How does a protein grip a surface where acidic side chains, which are well served by water, lie among exposed hydrophobic groups and strands offering backbone hydrogen bonds? A binder has to cover the greasy parts while compensating every polar group it buries. That is the problem posed by our target, a bacterial Rieske domain-containing protein, and our binder is a nanobody. Every structure and outcome here reflects how a prediction model sees the interface, and none comes from a laboratory measurement.

Here is the target: MAEFHKAAKTTDLEPGAIICVDVAGTRVALYNLDGEFYATSPSCTHIEADLSDGYIEDDEVVCPLHFASFNIKTGETTGPPADEDLTTYPVRVHGDDIEVEI

Here is the starting nanobody: ELQLVESGGGLVQAGGSLTVSCAASGFAISYLNMGWSRQAPGKERELVAMILRDGIINYADTVEGRFTISRDNAKNTLYLQMNSLKPEDTAMYYCVAVLIDQSGSVKRSLQYWGQGTQVTVSG

Computed backbone of the complex, before any changes:
């Protein structure tokens, strides 16, 4: 059964930042997109690159290897070279905690 | 605070060459993932070249073989040498830098952008 787990503090993830953390034994990438928090699997599906080495442009994360990009809200690849979507996780804010359902 | 200032843009004829520069201040570029992103009129931004802090270099397929990214750590400056320029290379070219901070299993990145320099390829 999926449950919400503490992933980070809201104060630890400023707008435009990406953080990769362990959440209940699962690696998760967290994003602050203009004050709203999102979570995806942390690896570029094309070559298993770490998305926390990349950056946010608009509502997409851009992988620095082979330049794949993914919509942060939906996990959907936005074109080649990636052809598989990221996994997304529900996120909520509880007090000062960013929580992720896994 | 890291600041990025691009320069070297201008008008160039198709087939020509141009180098754009990104001068960084406030942080040593040897510790950053850095690159060039471009935006043509009416199009989305496109990352064209990236040099990672460990020296790995990547190019978009559209520019590979024509563009060369490099950095000069002593001048704290990133470069993009553009050869065999085409009209479709016309765009505003932005410098981007990603500062990576890792503590144990927690890895965090912060992004910084310049204001851009215009490259226009005629003919």
């Amino acid at each position: 059964m999926a449950e919400f787990h503490k992933a980070a503090k809201t104060t630890d993830l400023e707008p435009g930042a990406i953080i990769c953390v362990d959440v209940a034994g699962t690696r998760v990438a967290l994003y602050n997109l203009d004050g709203e928090f999102y979570a995806t699997s942390p690896s570029c599906t094309h070559i298993e690159a770490d998305l926390s080495d990349g950056y946010i442009e608009d509502d997409e994360v851009v992988c620095p290897l082979h330049f794949a990009s993914f919509n942060i809200k939906t996990g959907e690849t936005t074109g080649p070279p990636a052809d598989e979507d990221l996994t997304t996780y529900p996120v909520r804010v509880h007090g000062d905690d960013i929580e992720v359902e896994i | 605070e890291l600041q990025l200032v691009e320069s070297g843009g201008g008008l160039v004829q198709a087939g020509g060459s141009l180098t754009v520069s990104c001068a960084a201040s406030g942080f040593a570029i040897s510790y950053l993932n850095m690159g060039w992103s471009r935006q043509a009129p009416g199009k989305e931004r496109e990352l064209v070249a990236m040099i990672l802090r460990d020296g790995i270099i990547n190019y978009a397929d559209t520019v590979e073989g024509r563009f060369t990214i490099s950095r000069d750590n002593a001048k704290n400056t990133l470069y993009l040498q553009m050869n065999s320029l085409k009209p479709e290379d016309t765009a505003m070219y932005y410098c981007v830098a990603v500062l990576i901070d890792q503590s144990g299993s927690v890895k965090r990145s912060l992004q910084y952008w310049g204001q851009g320099t215009q490259v226009t390829v005629s003919g």

Numbering runs sequentially along each chain, without an antibody numbering scheme. Each candidate edits the running best, initially this starting nanobody, and is compared with it.

We begin in CDR3, with asparagine in place of Ile100, and get a large predicted loss. The isoleucine rests against the target's Asp53. Asparagine might seem a natural neighbor for an acid, yet the candidate has no reliable pose. Perhaps this spot needs isoleucine's particular shape more than it needs a polar partner.

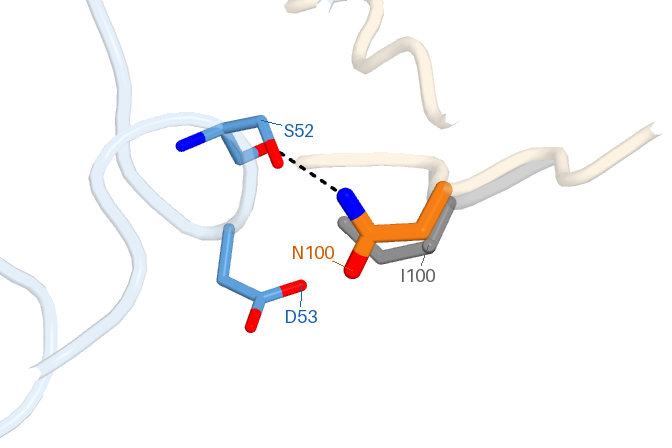
Asparagine (orange) in place of the binder's Ile100 (gray), with the target's Ser52 and Asp53 in blue. In every panel, a dashed line is a polar contact in that particular model; the description keeps to bonds found in a majority of the models.

Next come histidine in place of Tyr59 in CDR2, with tyrosine in place of Val98 and threonine in place of Ser109 in CDR3. Together they bring a large predicted loss. In the running best, Tyr59 grazes target Phe67, Val98 covers target Gly54 and Tyr55, and Ser109 hydrogen-bonds to the target backbone at Ile18 and Ser52. The new complex is too uncertain to inspect, and this candidate alone cannot tell us which edit is responsible.

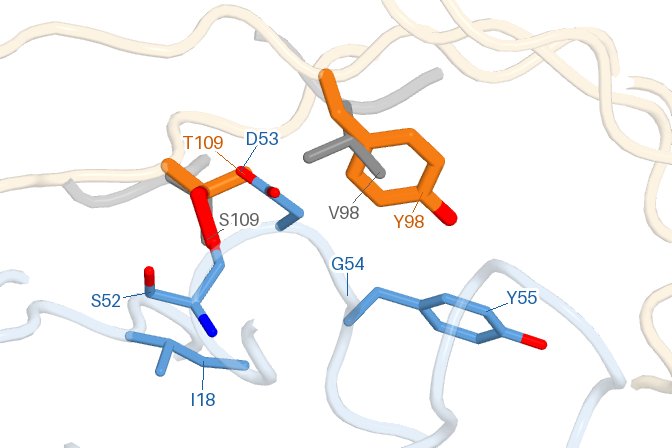
Threonine in place of Ser109 and tyrosine in place of Val98, near target Ile18, Ser52, Gly54 and Tyr55.

With asparagine in place of Leu52, in CDR2, we see a predicted loss. Leucine lies against the target's Pro64, one hydrocarbon surface on another. There is no dependable pose for asparagine, but a proline ring presumably offers an amide little in return for the water it gives up.

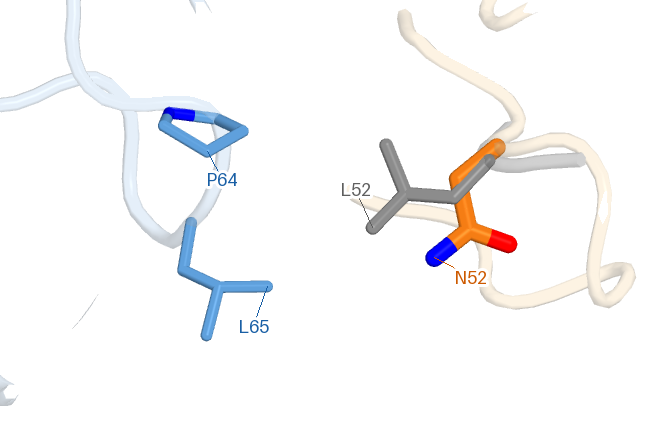
Asparagine in place of Leu52, beside the target's Pro64 and Leu65.

Staying in CDR2, we try glutamate in place of Met50. The predicted loss is large. Methionine's flexible, nonpolar chain leans on target Phe67, whereas the edited binder cannot be placed with confidence. A likely cost is bringing a negative charge against an aromatic ring, on a target that is already acidic.

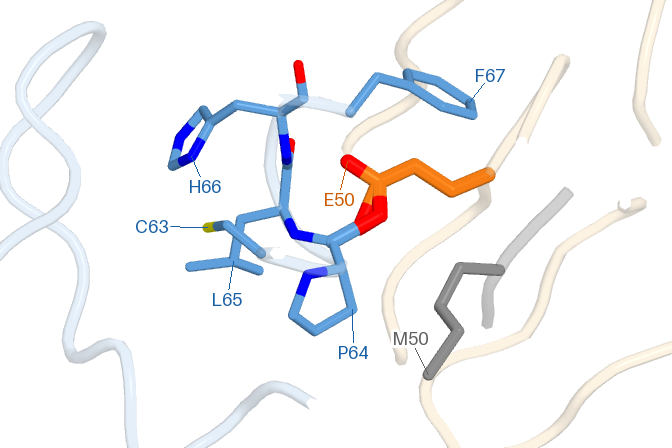
Glutamate in place of Met50, with the target segment from Cys63 to Phe67.

Now take tyrosine in place of Val98 by itself: a large predicted loss. Valine fits against target Gly54 and Tyr55, and a much bigger ring may simply lack room there, though no trustworthy pose shows it. This edit could account for the earlier three-edit result, without clearing the other two edits.

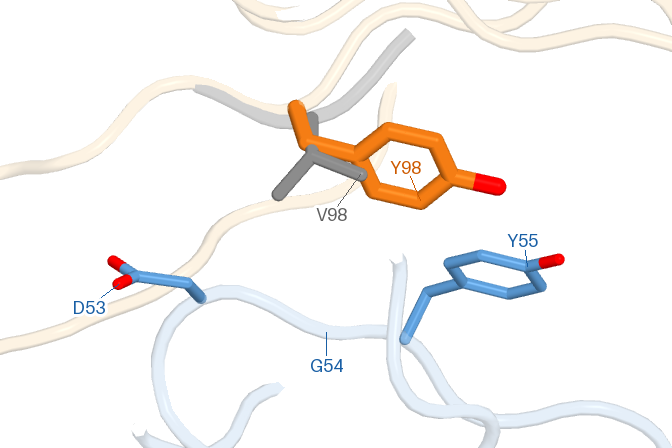
Tyrosine in place of Val98, alongside target Asp53, Gly54 and Tyr55.

What about phenylalanine in place of Leu52? It gives a predicted loss, and the binder's placement becomes uncertain. Both a polar amide and a larger aromatic group now trail leucine at the contact with target Pro64, which suggests that size and shape matter along with hydrophobicity.

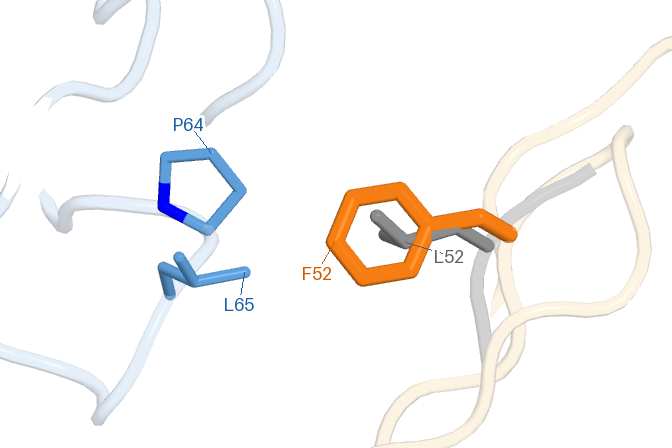
Phenylalanine in place of Leu52, next to target Pro64 and Leu65.

Leucine in place of Ile100 produces a large predicted loss. These side chains are isomers, yet the contact with target Asp53 gives way to an unresolved complex. Isoleucine branches right beside the backbone, so it may help hold CDR3 in shape in a way that neither leucine nor asparagine does.

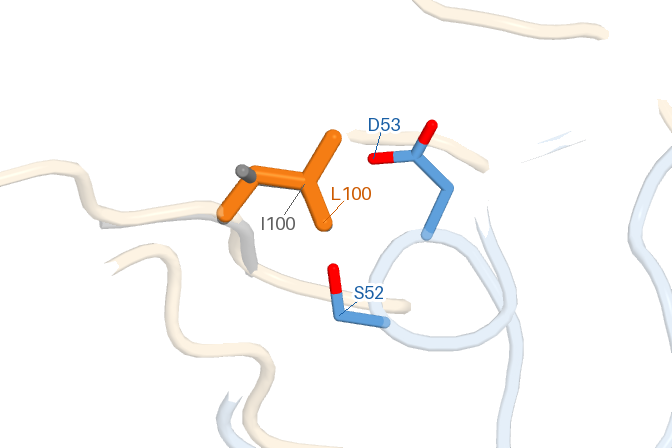
Leucine in place of Ile100, near the target's Ser52 and Asp53.

Our next candidate has leucine in place of Val96, glutamine in place of Ser105 and valine in place of Lys107, all in CDR3. The prediction is essentially unchanged, so the running best stays. Leu96 still meets target Tyr55. Gln105 drops the hydrogen bond to target Asp22 but keeps its backbone bond to target Arg27. Val107 gives up salt bridges to target Asp50 and Asp53 while preserving the backbone pairing with target Cys20. Either those bridges add little, or other changes offset them, such as a new contact between binder Leu52 and target Leu65.

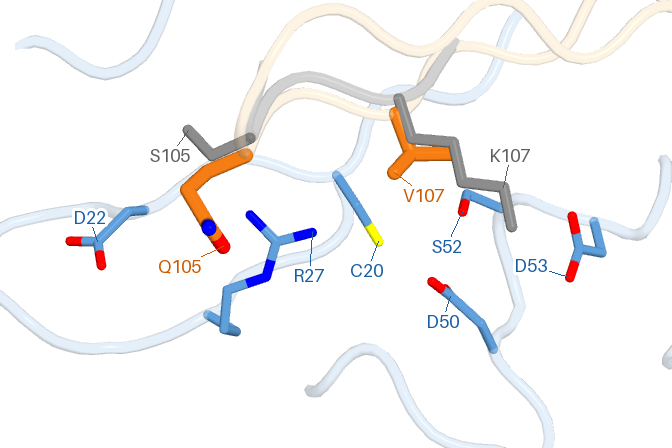
Valine in place of Lys107 and glutamine in place of Ser105, among target Cys20, Asp22, Arg27, Asp50 and Asp53.

Now combine serine in place of Asn58 and phenylalanine in place of Tyr59, both in CDR2, with leucine in place of Ile100. The result is a predicted loss. Serine retains asparagine's contact with target Phe67, but loses its packing against target Leu65 and its hydrogen bond to the backbone of target Pro64. Phe59 only brushes the target, as tyrosine does, and Leu100 still reaches target Asp53. The leucine is a suspect, given its result alone, although its contacts here show no defect.

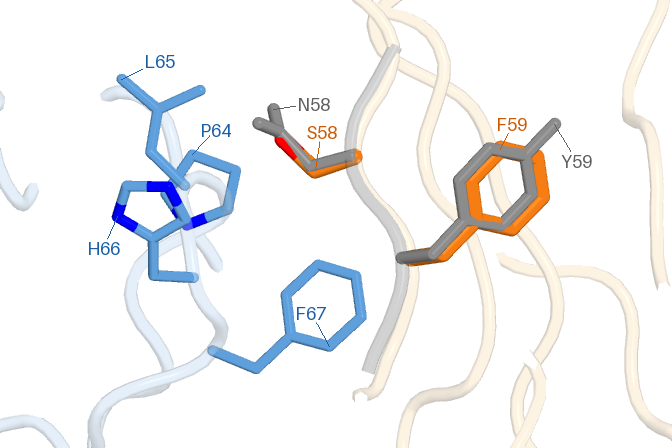
Serine in place of Asn58 and phenylalanine in place of Tyr59, by the target loop from Pro64 to Phe67.

On its own, serine in place of Asn58 delivers a large predicted gain and becomes the running best. The hydrogen bond moves from the backbone of target Pro64 to that of Leu65, and packing against target Leu65 and Phe67 survives. Binder Met50 now reaches target Pro64, while Val98 and Lys107 lose touch with target Gly54 and Ser52, respectively. A shorter side chain may let CDR2 settle more comfortably against this loop. In the previous candidate, the accompanying edits apparently mask that benefit.

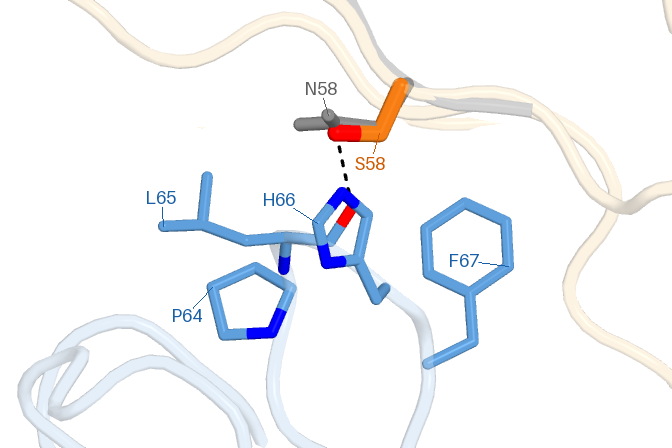
Serine in place of Asn58, with target Pro64, Leu65, His66 and Phe67.

Carrying Ser58 forward, we put glutamine in place of Ser105, isoleucine in place of Ser109 and histidine in place of Leu110. A large predicted loss follows, with no credible pose. Ser109 ordinarily bonds to the target backbone at Ile18 and Ser52, and Leu110 lies on target Glu14 and Ala17. Both candidates with a branched residue at 109 fare badly, which hints at crowding, but neither isolates that edit.

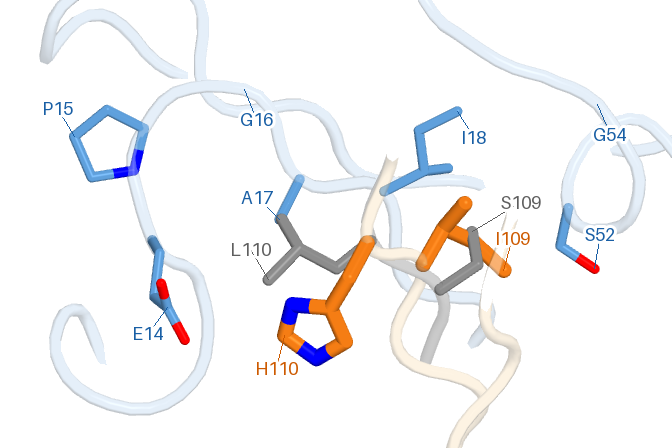
Isoleucine in place of Ser109 and histidine in place of Leu110, near target Glu14, Ala17, Ile18 and Ser52.

Consider tryptophan in place of Ser105, asparagine in place of Lys107 and lysine in place of Arg108. This too is a large predicted loss. The original residues all engage target acids: Ser105 bonds to Asp22, Lys107 pairs with Asp50 and Asp53, and Arg108 reaches Glu14 and the backbone of Asp12. Disturbing them together may be too much, but without a settled structure we cannot divide the blame.

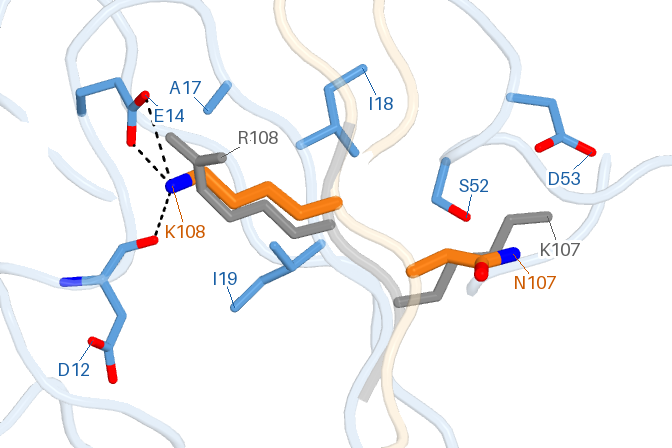
Asparagine in place of Lys107 and lysine in place of Arg108, with target residues including Asp12, Glu14, Ile19 and Asp53.

Tryptophan in place of Tyr59 leaves the prediction about level and is not kept. Either ring merely skims target Phe67, so the extra aromatic surface seems to find nothing useful to cover.

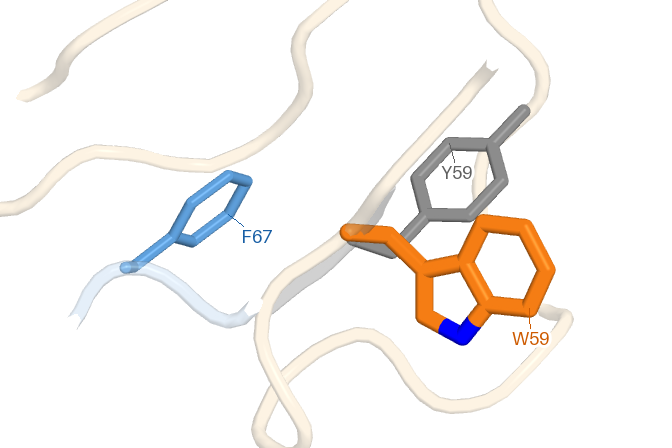
Tryptophan in place of Tyr59, beside target Phe67.

Toward the end of CDR3, alanine in place of Gln111 yields a predicted gain and joins Ser58 in the running best. Glutamine touches target Tyr55 and Ile56 and hydrogen-bonds to the latter's backbone. Alanine keeps only the Tyr55 contact, while neighboring binder Leu110 picks up target Gly16. So a design can improve while losing a hydrogen bond, perhaps because pinning down a long polar side chain costs more than the bond repays.

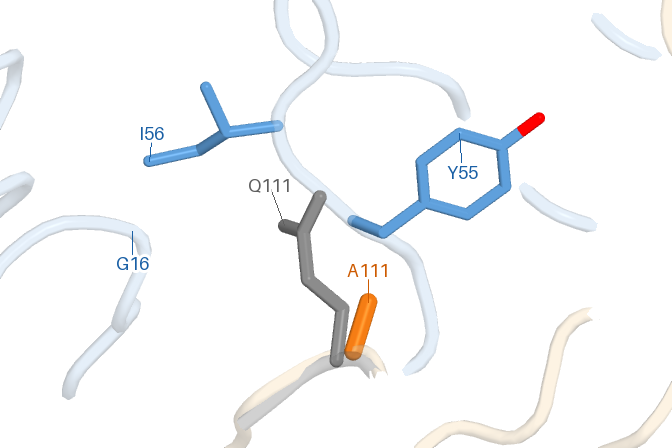
Alanine in place of Gln111, with the target's Gly16, Tyr55 and Ile56.

Next door, proline in place of Leu110 causes a large predicted loss. Leucine spans target Glu14, Gly16 and Ala17, whereas proline touches only Gly16. The effects travel along CDR3: Ser105 loses its backbone bond to target Arg27, Val106 leaves target Ile19 and Val21, and Lys107 now meets target Thr11 and Asp12. Proline's constrained backbone probably pulls this stretch out of alignment.

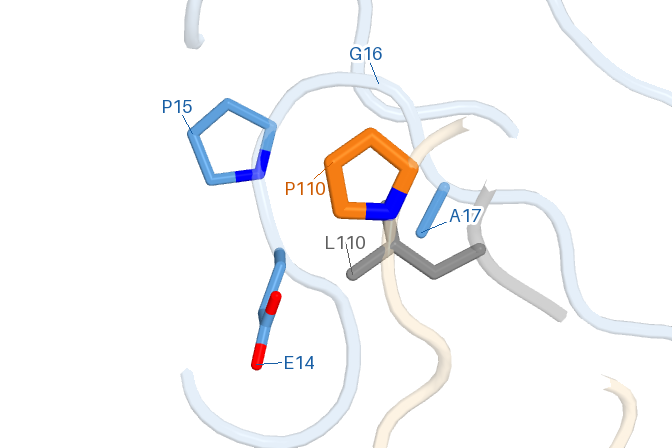
Proline in place of Leu110, by the target segment from Glu14 to Ala17.

Then we have valine in place of Ile29 in CDR1, with arginine in place of Ser105 and tyrosine in place of Arg108 in CDR3. The combination earns a predicted gain, and all three enter the running best. Position 29 has no consistent target contact before or after. Arg105 trades serine's hydrogen bond to target Asp22 for a salt bridge and packing, and keeps the backbone bond to target Arg27 despite their like charges. Tyr108 gives up the bond to target Asp12 and the salt bridge to target Glu14, but hydrogen-bonds to that glutamate and lies against target Leu13 and Ala17. Both CDR3 edits make chemical sense, though no single edit can claim the credit.

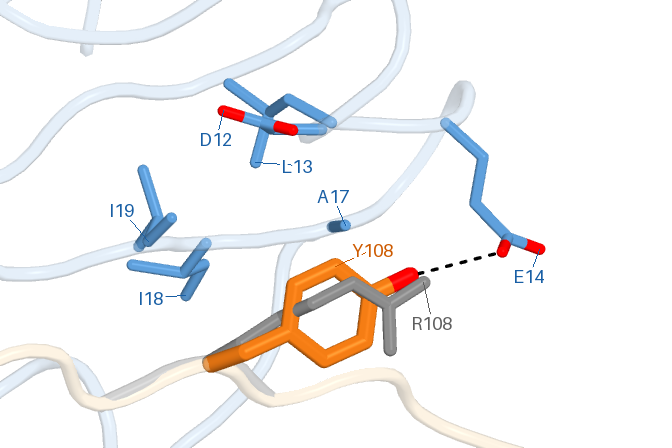
Tyrosine in place of Arg108, among target residues including Asp12, Leu13, Glu14 and Ala17.

With phenylalanine in place of Ser58, leucine in place of Ile100 and leucine in place of Val106, the outcome is a large predicted loss. In the running best, these positions contact target Phe67, Asp53, and the Ile19 and Val21 pair, respectively. The candidate has no convincing pose. Leu100 is already unfavorable alone in an earlier background, and extra bulk at 58 or 106 may add to the trouble.

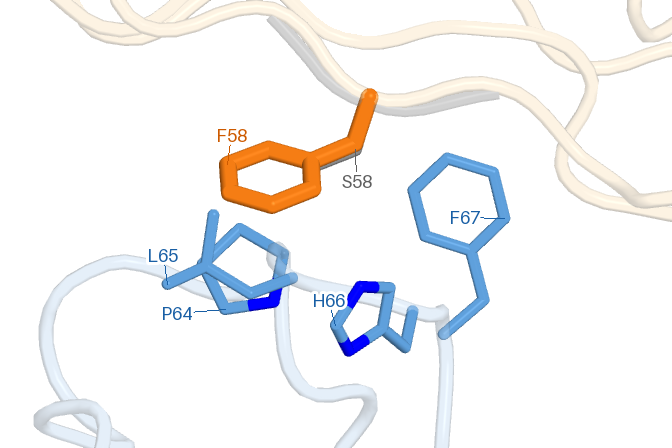
Phenylalanine in place of Ser58, overlaid on the earlier design's pose, with target Pro64 through Phe67.

Leucine in place of Tyr59 gives neither a predicted gain nor a loss to speak of, so tyrosine stays. Both make only glancing contact with target Phe67. Together with the tryptophan result, this suggests a tolerant position at the rim of the interface.

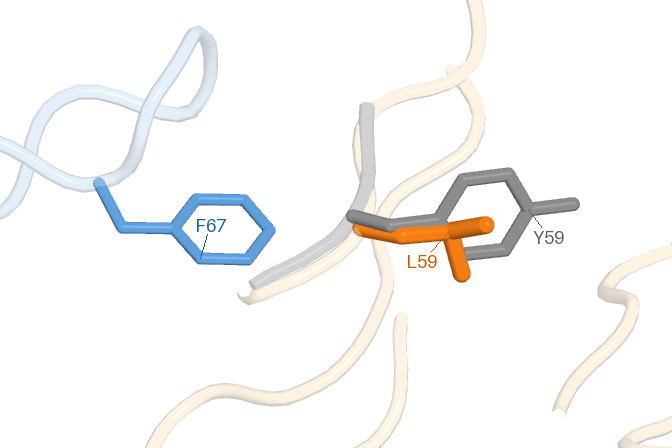
Leucine in place of Tyr59, near target Phe67.

The best design overall therefore carries Val29, Ser58, Arg105, Tyr108 and Ala111. It represents a large predicted gain over the start, and its interface is modelled with confidence.

Here is its sequence: ELQLVESGGGLVQAGGSLTVSCAASGFAVSYLNMGWSRQAPGKERELVAMILRDGIISYADTVEGRFTISRDNAKNTLYLQMNSLKPEDTAMYYCVAVLIDQSGRVKYSLAYWGQGTQVTVSG

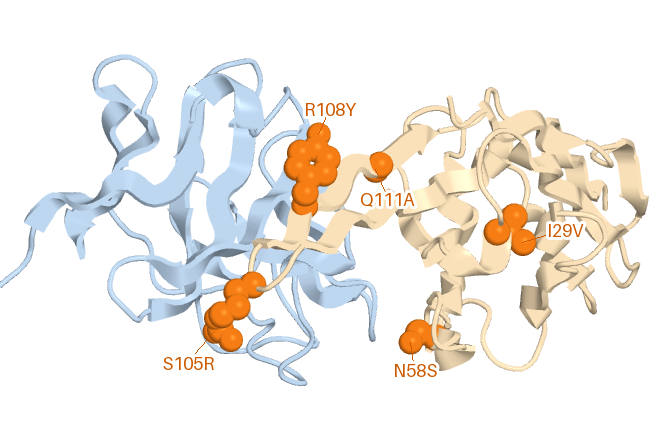
The whole final complex, with the target pale blue, the binder pale orange and the side chains that differ from the start as orange spheres.

So what does this target want? The predictions favor a CDR3 whose backbone pairs with target Cys20 and Ile18 through binder positions 107 and 109, with Val106 and Leu110 supplying nonpolar cover. Along that stretch they favor, as part of a combination, arginine at 105 facing target Asp22 and tyrosine at 108 over target Leu13 and Ala17. Around target Tyr55 they prefer compact side chains, valine at 98 and alanine at 111, and beside target Asp53 they prefer isoleucine at 100. Against the target loop from Pro64 to Phe67, they favor nonpolar Met50 and Leu52 and a small serine at 58, the strongest single edit. Position 59 has latitude.

The things to avoid, by the same predictions, are a negative charge at 50, an amide or aromatic ring at 52, a bulky ring at 98, asparagine or even leucine at 100, and proline at 110. Acidic as this surface is, the predictions appear to reward side chains that fit and an undisturbed backbone pairing more consistently than they reward salt bridges.